The target is a UspA domain-containing protein from Exiguobacterium.

Target sequence: MGKVFLAADGSAHSKRALEKAIQLAKASDASIDIVHVVSAKESKEAALNSTGKIDLETKRQQMLQPLFDQIVAAGLEYEYIELRGEPDIELVKYANHQPYEYVVVGSRGLNTFQEFVLGSVSHKLAKRALAPVIIVK

Starting nanobody binder, numbered sequentially along the chain: QLQLVESGGGLVQAGGSMRLSCAASGFTDYLIIGWHRQAPGKQRELVAKIFLGVAFYDDSVKGRFTISRDNTKNTVYLQMNSLKVEDTAVYYCAADDMLSSSDDYYWGQGTQVTVSS

The two are predicted to dock like this:
Amino acid sequence: MGKVFLAADGSAHSKRALEKAIQLAKASDASIDIVHVVSAKESKEAALNSTGKIDLETKRQQMLQPLFDQIVAAGLEYEYIELRGEPDIELVKYANHQPYEYVVVGSRGLNTFQEFVLGSVSHKLAKRALAPVIIVK
Amino acid sequence: QLQLVESGGGLVQAGGSMRLSCAASGFTDYLIIGWHRQAPGKQRELVAKIFLGVAFYDDSVKGRFTISRDNTKNTVYLQMNSLKVEDTAVYYCAADDMLSSSDDYYWGQGTQVTVSS
Repeated sequence: MGKVFLAADGSAHSKRALEKAIQLAKASDASIDIVHVVSAKESKEAALNSTGKIDLETKRQQMLQPLFDQIVAAGLEYEYIELRGEPDIELVKYANHQPYEYVVVGSRGLNTFQEFVLGSVSHKLAKRALAPVIIVK
Repeated sequence: QLQLVESGGGLVQAGGSMRLSCAASGFTDYLIIGWHRQAPGKQRELVAKIFLGVAFYDDSVKGRFTISRDNTKNTVYLQMNSLKVEDTAVYYCAADDMLSSSDDYYWGQGTQVTVSS
């Protein structure tokens, strides 16, 4: 059984990217790996606040739960992978650790900082992922 | 800073084999290395790339070419079997350092591969 990689951040771009990932996974008889990167800044802020880590995890679950629900509703298997570090480095490393059928990403990429909203993640995945990359507008 | 030196090119008859080598000045776990080629009058195209033992191949070379990586020698190889005249090109080693902020690849000087019928 093959796998489809989806970079996810809960944005509207991630929702359209998920719709394409579901189509590709069904066509390829594949499961979906949903990959999210928690930035160093986000992790540091949680560590400095005694309850901040739980709040951030709750907000992250709320952000991503609709995506998980949509995959289950489509009858597909999925795995959620949470990475820590710089999104454009960690997403590429994980996208390349095994042969994915497709790498799917929204056109703006994942947003932790305003500079990365300008498509930094999608650009780096398109450049560096070994698998075919599908950028969804 | 990263330097790439290709070797192993030359003239070979169709159906033959050839191995290209790309010596790098250093390897890290963040280095994506591959081969591109440029035939006369054509755009440079990706042939194969490798990251930590995982390889990708263009459809035109699948089953005939094998990319491999030797970390002890800081060298990437392209084993080319069942060569066709259409494989004639200048072959370039290229590396993308994931830690670099630049979009530019590091390129070698290129090595000519000529496949005669």

Nothing here has been measured: every structure and every effect on binding is a computed prediction.

## Variant 1

What does Tyr105Arg do to the binder's CDR3, where the tyrosine rests against target Lys127? The swap is computed to be unfavorable, so the starting design remains the incumbent, the best so far. No reliable pose emerges. A likely cause is repulsion between the new arginine and that lysine, both positively charged.

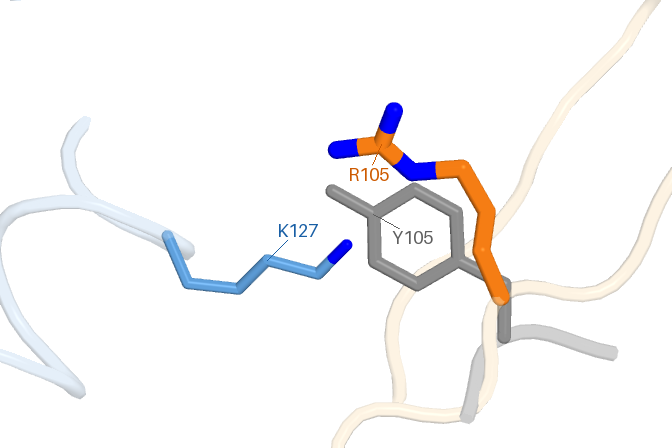
Tyr105Arg beside target Lys127, with the old side chain gray, the new one orange and target residues blue. The close-ups each come from a single predicted structure, whose polar contacts are dashed; a bond that most other predictions lack is treated as absent in the text.

## Variant 2

Binder Lys49 in CDR2 hydrogen-bonds to the backbone of target Ala129 and touches Leu130. How does Lys49Ile fare? It underperforms in silico and is set aside. The binder cannot be placed with confidence, perhaps because the shorter, branched isoleucine lacks both lysine's reach and its polar tip.

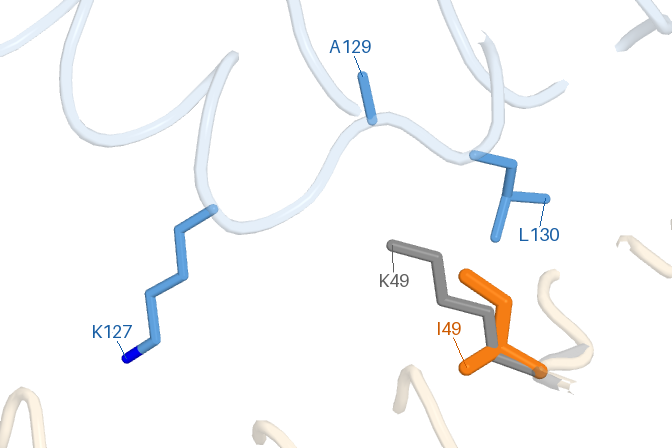
Lys49Ile, overlaid on the incumbent's pose, near target Lys127, Ala129 and Leu130.

## Variant 3

What if Tyr30Phe, Lys49Asp and Phe51Trp come together? Binder Tyr30 in CDR1 touches target Ile89 and Lys93, while in CDR2, Lys49 meets target Ala129 and Leu130, and Phe51 lies against target Lys93 and Asn96.

The trio is computed to be unfavorable and yields no trustworthy pose. Losing Lys49 may again matter, but the swaps cannot be judged separately.

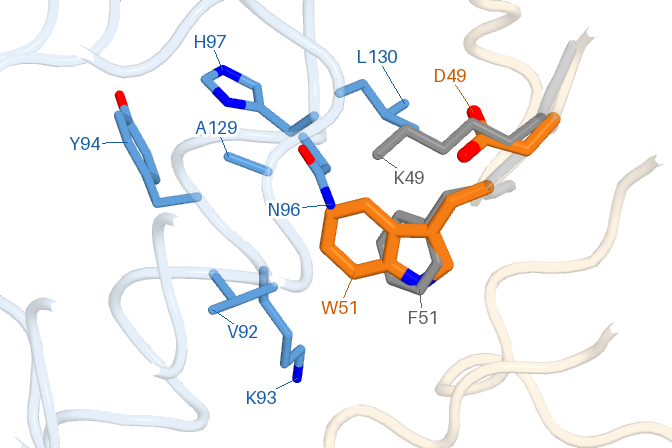
Phe51Trp and Lys49Asp, overlaid on the incumbent's pose, near target Lys93, Asn96, Ala129 and Leu130.

## Variant 4

Phe51Tyr adds a hydroxyl to the ring that lies against target Lys93 and Asn96. What follows? The variant outperforms the start in silico and becomes the incumbent. Tyr51 keeps target Asn96 and trades Lys93 for Leu130, and binder Ser100 gains a backbone hydrogen bond to target Arg128. A more polar ring may suit this partly polar patch, though the hydroxyl shows no hydrogen bond to the target.

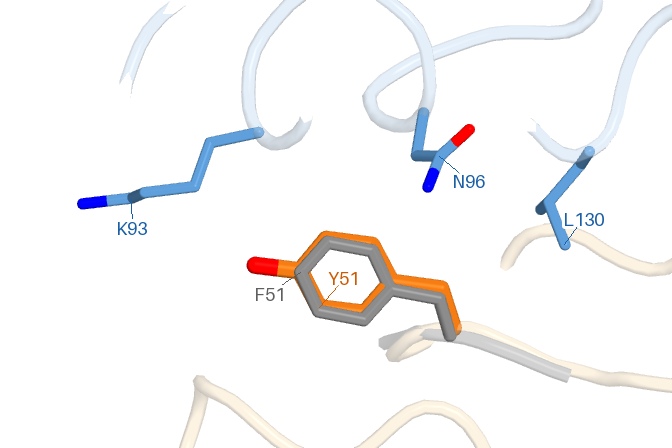
Phe51Tyr with target Lys93, Asn96 and Leu130.

## Variant 5

How do Phe56Tyr and Asp96Tyr act as a pair? Binder Phe56 in CDR2 touches target Leu130, and Asp96 in CDR3 forms salt bridges with target Lys127 and Arg128. The pair is computed to be strongly unfavorable, with no dependable pose. Removing an acid from between two basic residues is the likelier cause, though it is not isolated here.

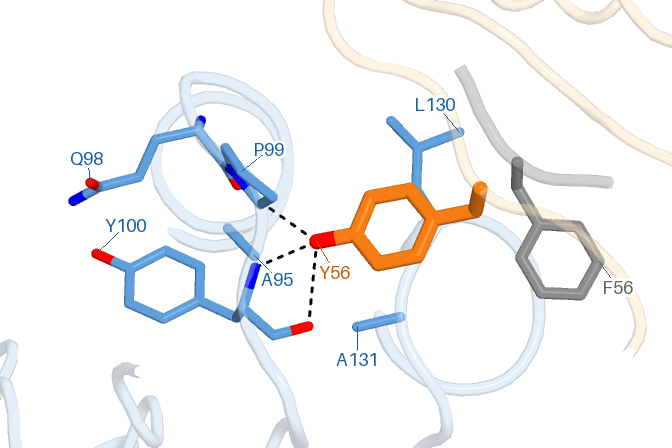
Phe56Tyr near target Gln98, Pro99 and Leu130.

## Variant 6

What happens when Asp96Tyr is paired with Ser100Gln? In the incumbent, Asp96 bridges to target Lys127 and Arg128, and the backbone of Ser100 bonds to that same arginine. In silico, this variant underperforms by a wide margin. Its placement is uncertain, but the swap shared with the previous variant points suspicion at the lost aspartate.

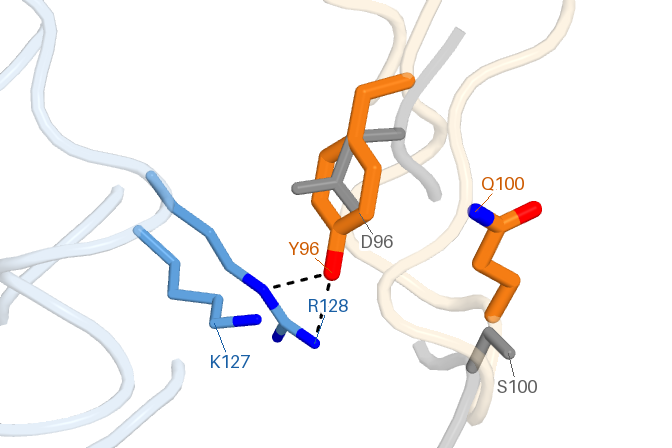
Asp96Tyr and Ser100Gln with target Lys127 and Arg128.

## Variant 7

Asp103Val and Tyr105Glu shift a negative charge along CDR3. Binder Asp103 hydrogen-bonds to target His123 and pairs with Lys124 and Lys127, while binder Tyr105 leans on Lys127. What does the shift do?

It is computed to be roughly neutral, and the incumbent stays. Val103 only touches target His123. Glu105 forms a salt bridge with target Lys127, while binder Asp96 loses its own to that residue. Gains and losses may cancel.

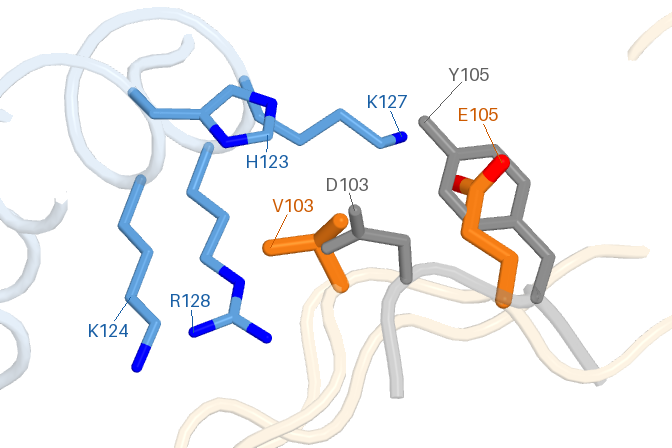
Asp103Val and Tyr105Glu with target His123, Lys124, Lys127 and Arg128.

## Variant 8

What comes of Met98Ile with Tyr105Asp? In CDR3, Met98 sits against target Val92, Lys93 and Arg128, and Tyr105 against target Lys127. The variant far outperforms the incumbent in silico, and both swaps are carried forward.

Ile98 keeps methionine's contacts, and Asp105 forms a salt bridge with target Lys127. Binder Leu99 now touches target Ile89, and binder Ser101 and Ser102 gain backbone hydrogen bonds to target Lys124 and Arg128, respectively. A stiffer hydrophobic side chain and a complementary charge may settle the loop, but neither can take sole credit.

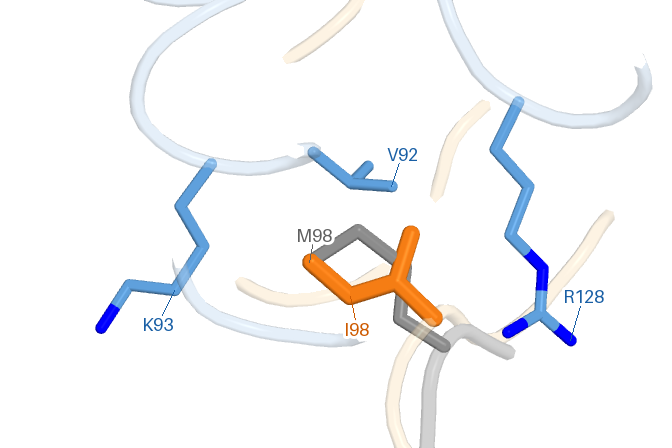
Met98Ile with target Val92, Lys93 and Arg128.

## Variant 9

Asp96Glu lengthens the acid that pairs with target Lys127 and Arg128. How does the extra carbon play out? The swap is computed to be unfavorable and is dropped. Glu96 keeps the bridge to target Lys127 but loses both its bridge and its packing with Arg128. This suggests that the site selects for length as well as charge.

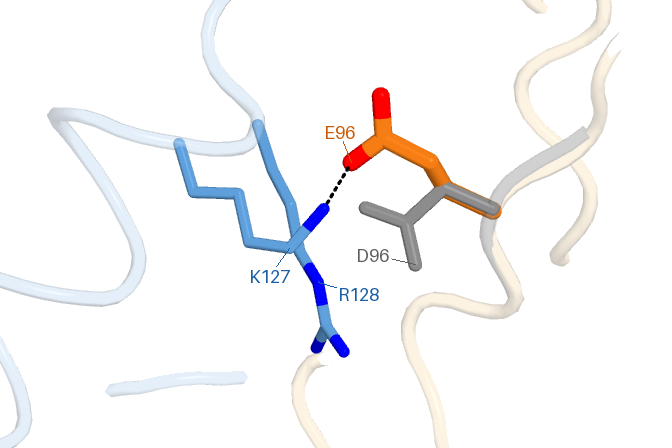
Asp96Glu with target Lys127 and Arg128.

## Variant 10

Binder Ile98 touches target Val92, Lys93 and Arg128, and binder Asp103 bonds with target His123, Lys124 and Lys127. What do Ile98Leu and Asp103Tyr change?

The pair underperforms heavily in silico. Leu98 loses target Lys93, and Tyr103 touches the aspartate's partners without its polar bonds. The contacts recently gained by binder Leu99, Ser101 and Ser102 also vanish, suggesting that one or both swaps unsettle the loop.

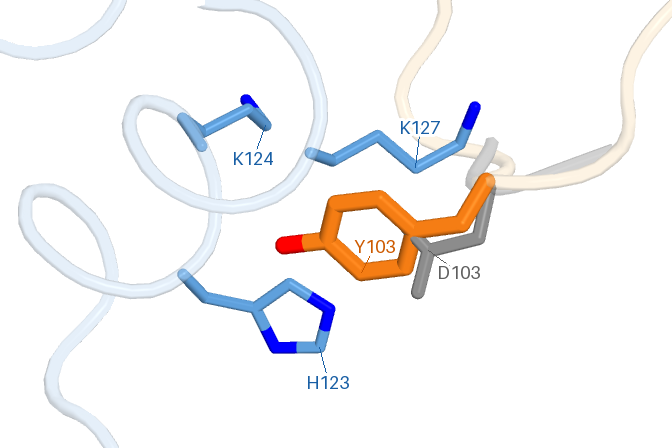
Asp103Tyr with target His123, Lys124 and Lys127.

## Variant 11

What does Asp96Tyr do alone, replacing the acid that bridges target Lys127 and Arg128? It is computed to be unfavorable. Tyr96 hydrogen-bonds to target Lys124 and touches Arg128, while binder Asp103 takes over the salt bridges. However, binder Ile32 loses its packing on target Arg128, and binder Asp97 and Ile98 lose their backbone bonds to it. Asp96 probably helps position that arginine for its other partners.

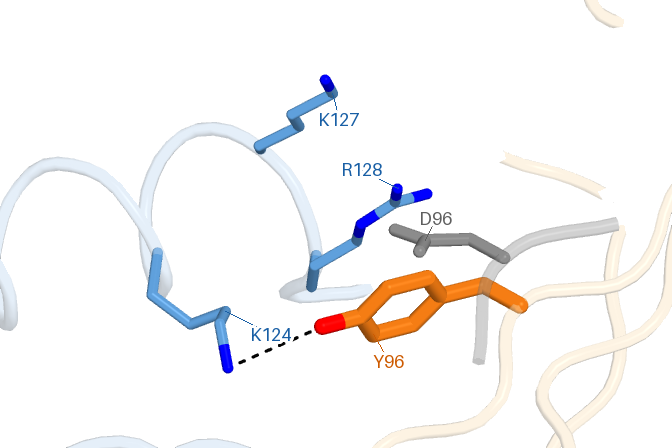
Asp96Tyr with target Lys124, Lys127 and Arg128.

## Variant 12

In CDR3, Asp97 and Ser101 make backbone hydrogen bonds to target Arg128 and Lys124, respectively. How do Asp97Arg and Ser101Trp fare? They underperform sharply in silico, and no convincing pose is found. Even where the backbone makes the contact, added bulk or positive charge may disturb the loop's fit against a basic helix.

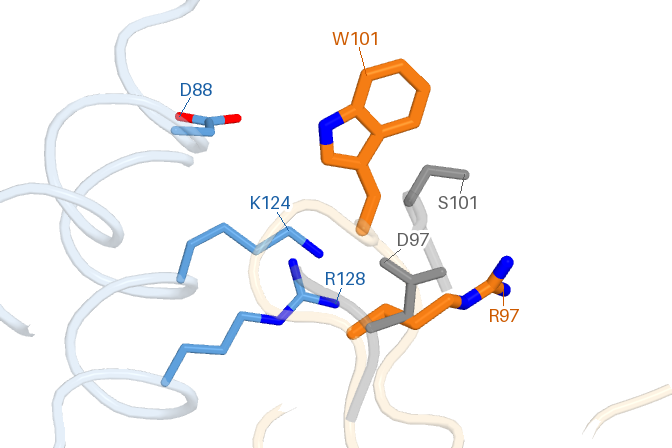
Ser101Trp and Asp97Arg, overlaid on the incumbent's pose, near target Asp88, Lys124 and Arg128.

## Variant 13

What is the effect of Tyr30Ser and Phe56Tyr, at rings that touch target Lys93 and Leu130, respectively? The variant roughly ties the incumbent in silico and is not adopted. Ser30 makes no lasting contact, while Tyr56 touches target Leu130 and Pro132. Either the CDR1 ring matters little or the added CDR2 contact offsets its loss.

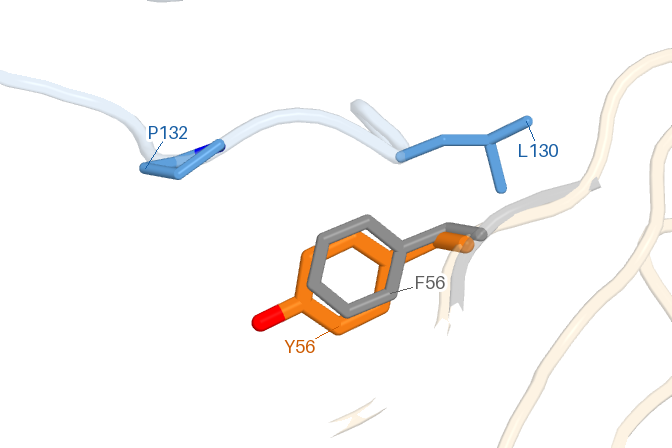
Phe56Tyr with target Leu130 and Pro132.

## Variant 14

In CDR2, Tyr51 touches target Asn96 and Leu130, and Val54 lies against target His97, Gln98, Pro99 and Leu130. What do Tyr51Phe and Val54Asn bring?

The computed result is about even, so the incumbent holds. Phe51 touches target Lys93 and Asn96, and Asn54 hydrogen-bonds to the target backbone at Asn96 and Gln98. Those bonds may compensate for giving up the tyrosine.

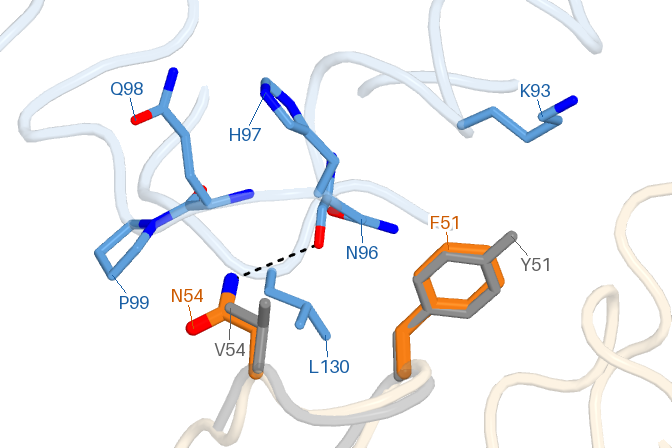
Val54Asn and Tyr51Phe with target Lys93, Asn96, Gln98, Pro99 and Leu130.

## Variant 15

How do Gly53Thr, Phe56Arg and Leu99Arg work together? In CDR2, Gly53 has no steady partner and Phe56 touches target Leu130, while Leu99 in CDR3 touches target Ile89.

The set is computed to be favorable and becomes the incumbent. Each arginine keeps its predecessor's contact, and Thr53 gains none. Binder Tyr30 loses target Lys93, and binder Ser102 loses its bond to target Arg128. These contacts do not explain the improvement.

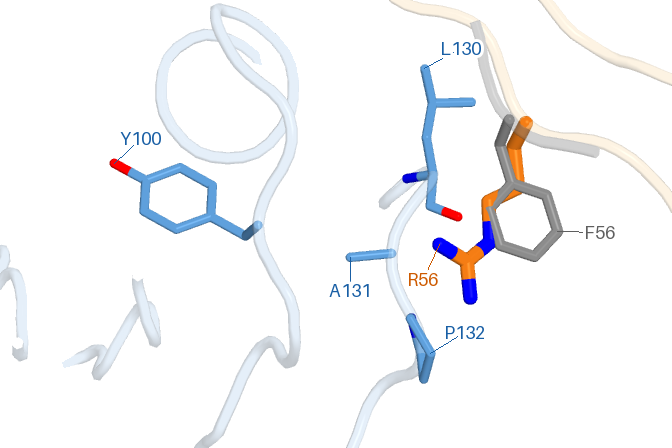
Phe56Arg near target Tyr100, Leu130, Ala131 and Pro132.

## Variant 16

What follows from Tyr51Phe, Arg56His and Ser100Arg? In the incumbent, Tyr51 now touches target Lys93 and Asn96, Arg56 touches target Leu130, and the Ser100 backbone bonds to target Arg128.

Performance in silico is essentially unchanged, and the swaps are left behind. All those contacts persist, and His56 adds a hydrogen bond to the backbone of target Leu130. These positions seem to allow some variety, though opposing effects could be hidden.

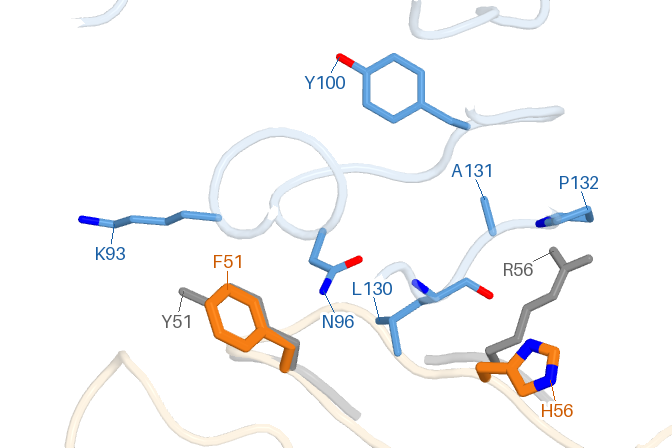
Tyr51Phe and Arg56His near target Lys93, Asn96 and Leu130.

## Variant 17

Binder Tyr51 meets target Lys93 and Asn96, Arg56 meets target Leu130, and Asp103 hydrogen-bonds to target His123 and Lys127. Where do Tyr51Arg, Arg56Tyr and Asp103Glu lead?

The combination is computed to be strongly unfavorable. Arg51 bonds to the backbone of target Lys93 but leaves Asn96, and Tyr56 only grazes target Leu130. Glu103 keeps the hydrogen bonds, while binder Ser101 loses its bond to target Lys124. Looser packing may be responsible, but no swap is isolated.

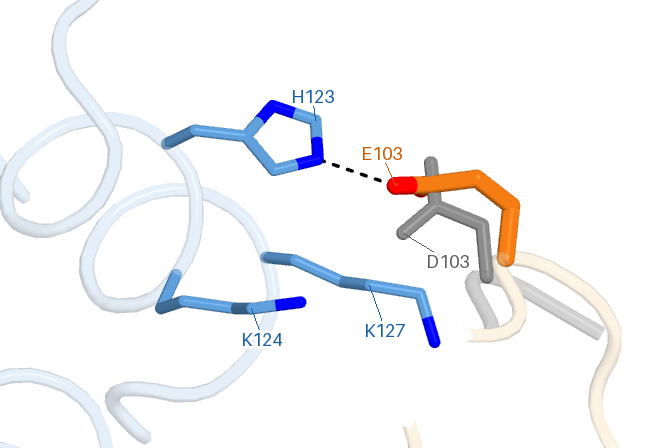
Asp103Glu with target His123, Lys124 and Lys127.

## Variant 18

What about Ile32Leu, Arg99Asn and Asp105Pro? Binder Ile32 in CDR1 touches target Arg128, Arg99 touches target Ile89, and Asp105 pairs with target Lys127.

This variant underperforms in silico. Leu32 adds contact with target Leu130, and Asn99 hydrogen-bonds to target Lys93, but Pro105 has no stable partner. Binder Asp96 also loses its bridge to target Lys127, and Ile98 its packing on target Arg128. Weaker charge pairing is a plausible cause.

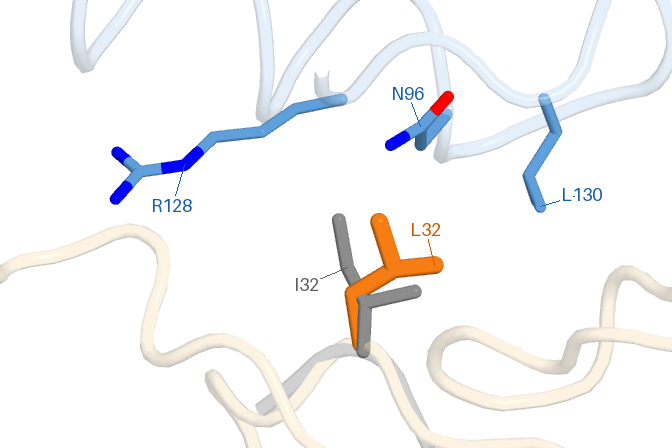
Ile32Leu with target Asn96, Arg128 and Leu130.

## What the predictions favor

The best design is variant 15, which far outperforms the start in silico and has a confidently modelled interface. It carries Phe51Tyr, Gly53Thr, Phe56Arg, Met98Ile, Leu99Arg and Tyr105Asp.

Final sequence: QLQLVESGGGLVQAGGSMRLSCAASGFTDYLIIGWHRQAPGKQRELVAKIYLTVARYDDSVKGRFTISRDNTKNTVYLQMNSLKVEDTAVYYCAADDIRSSSDDDYWGQGTQVTVSS

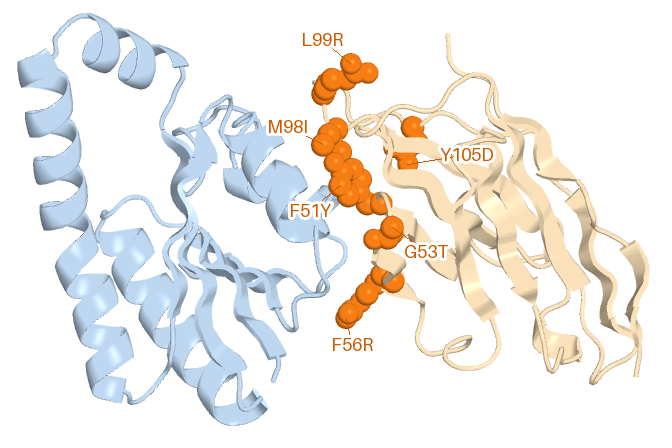
The final complex, with the target pale blue, the binder pale orange and side chains that differ from the start as orange spheres.

The predictions favor CDR3 acids facing the target helix that bears His123, Lys124, Lys127 and Arg128. Binder Asp96 is the clearest case, since both glutamate and tyrosine fall short there. The best design also has aspartates at 103 and 105, isoleucine at 98 against target Ile89, Val92, Lys93 and Arg128, and a loop backbone that bonds to the basic helix. Support for those choices comes from combined swaps.

In CDR2, the predictions favor tyrosine at 51 and keeping lysine at 49, with positions 54 and 56 covering target Leu130 through a range of side chains. They disfavor arginine at 105 and combinations that strip CDR3 of its backbone bonds. Positive charge is accepted at binder positions 56 and 99, but appears best kept away from target Lys127 and Arg128.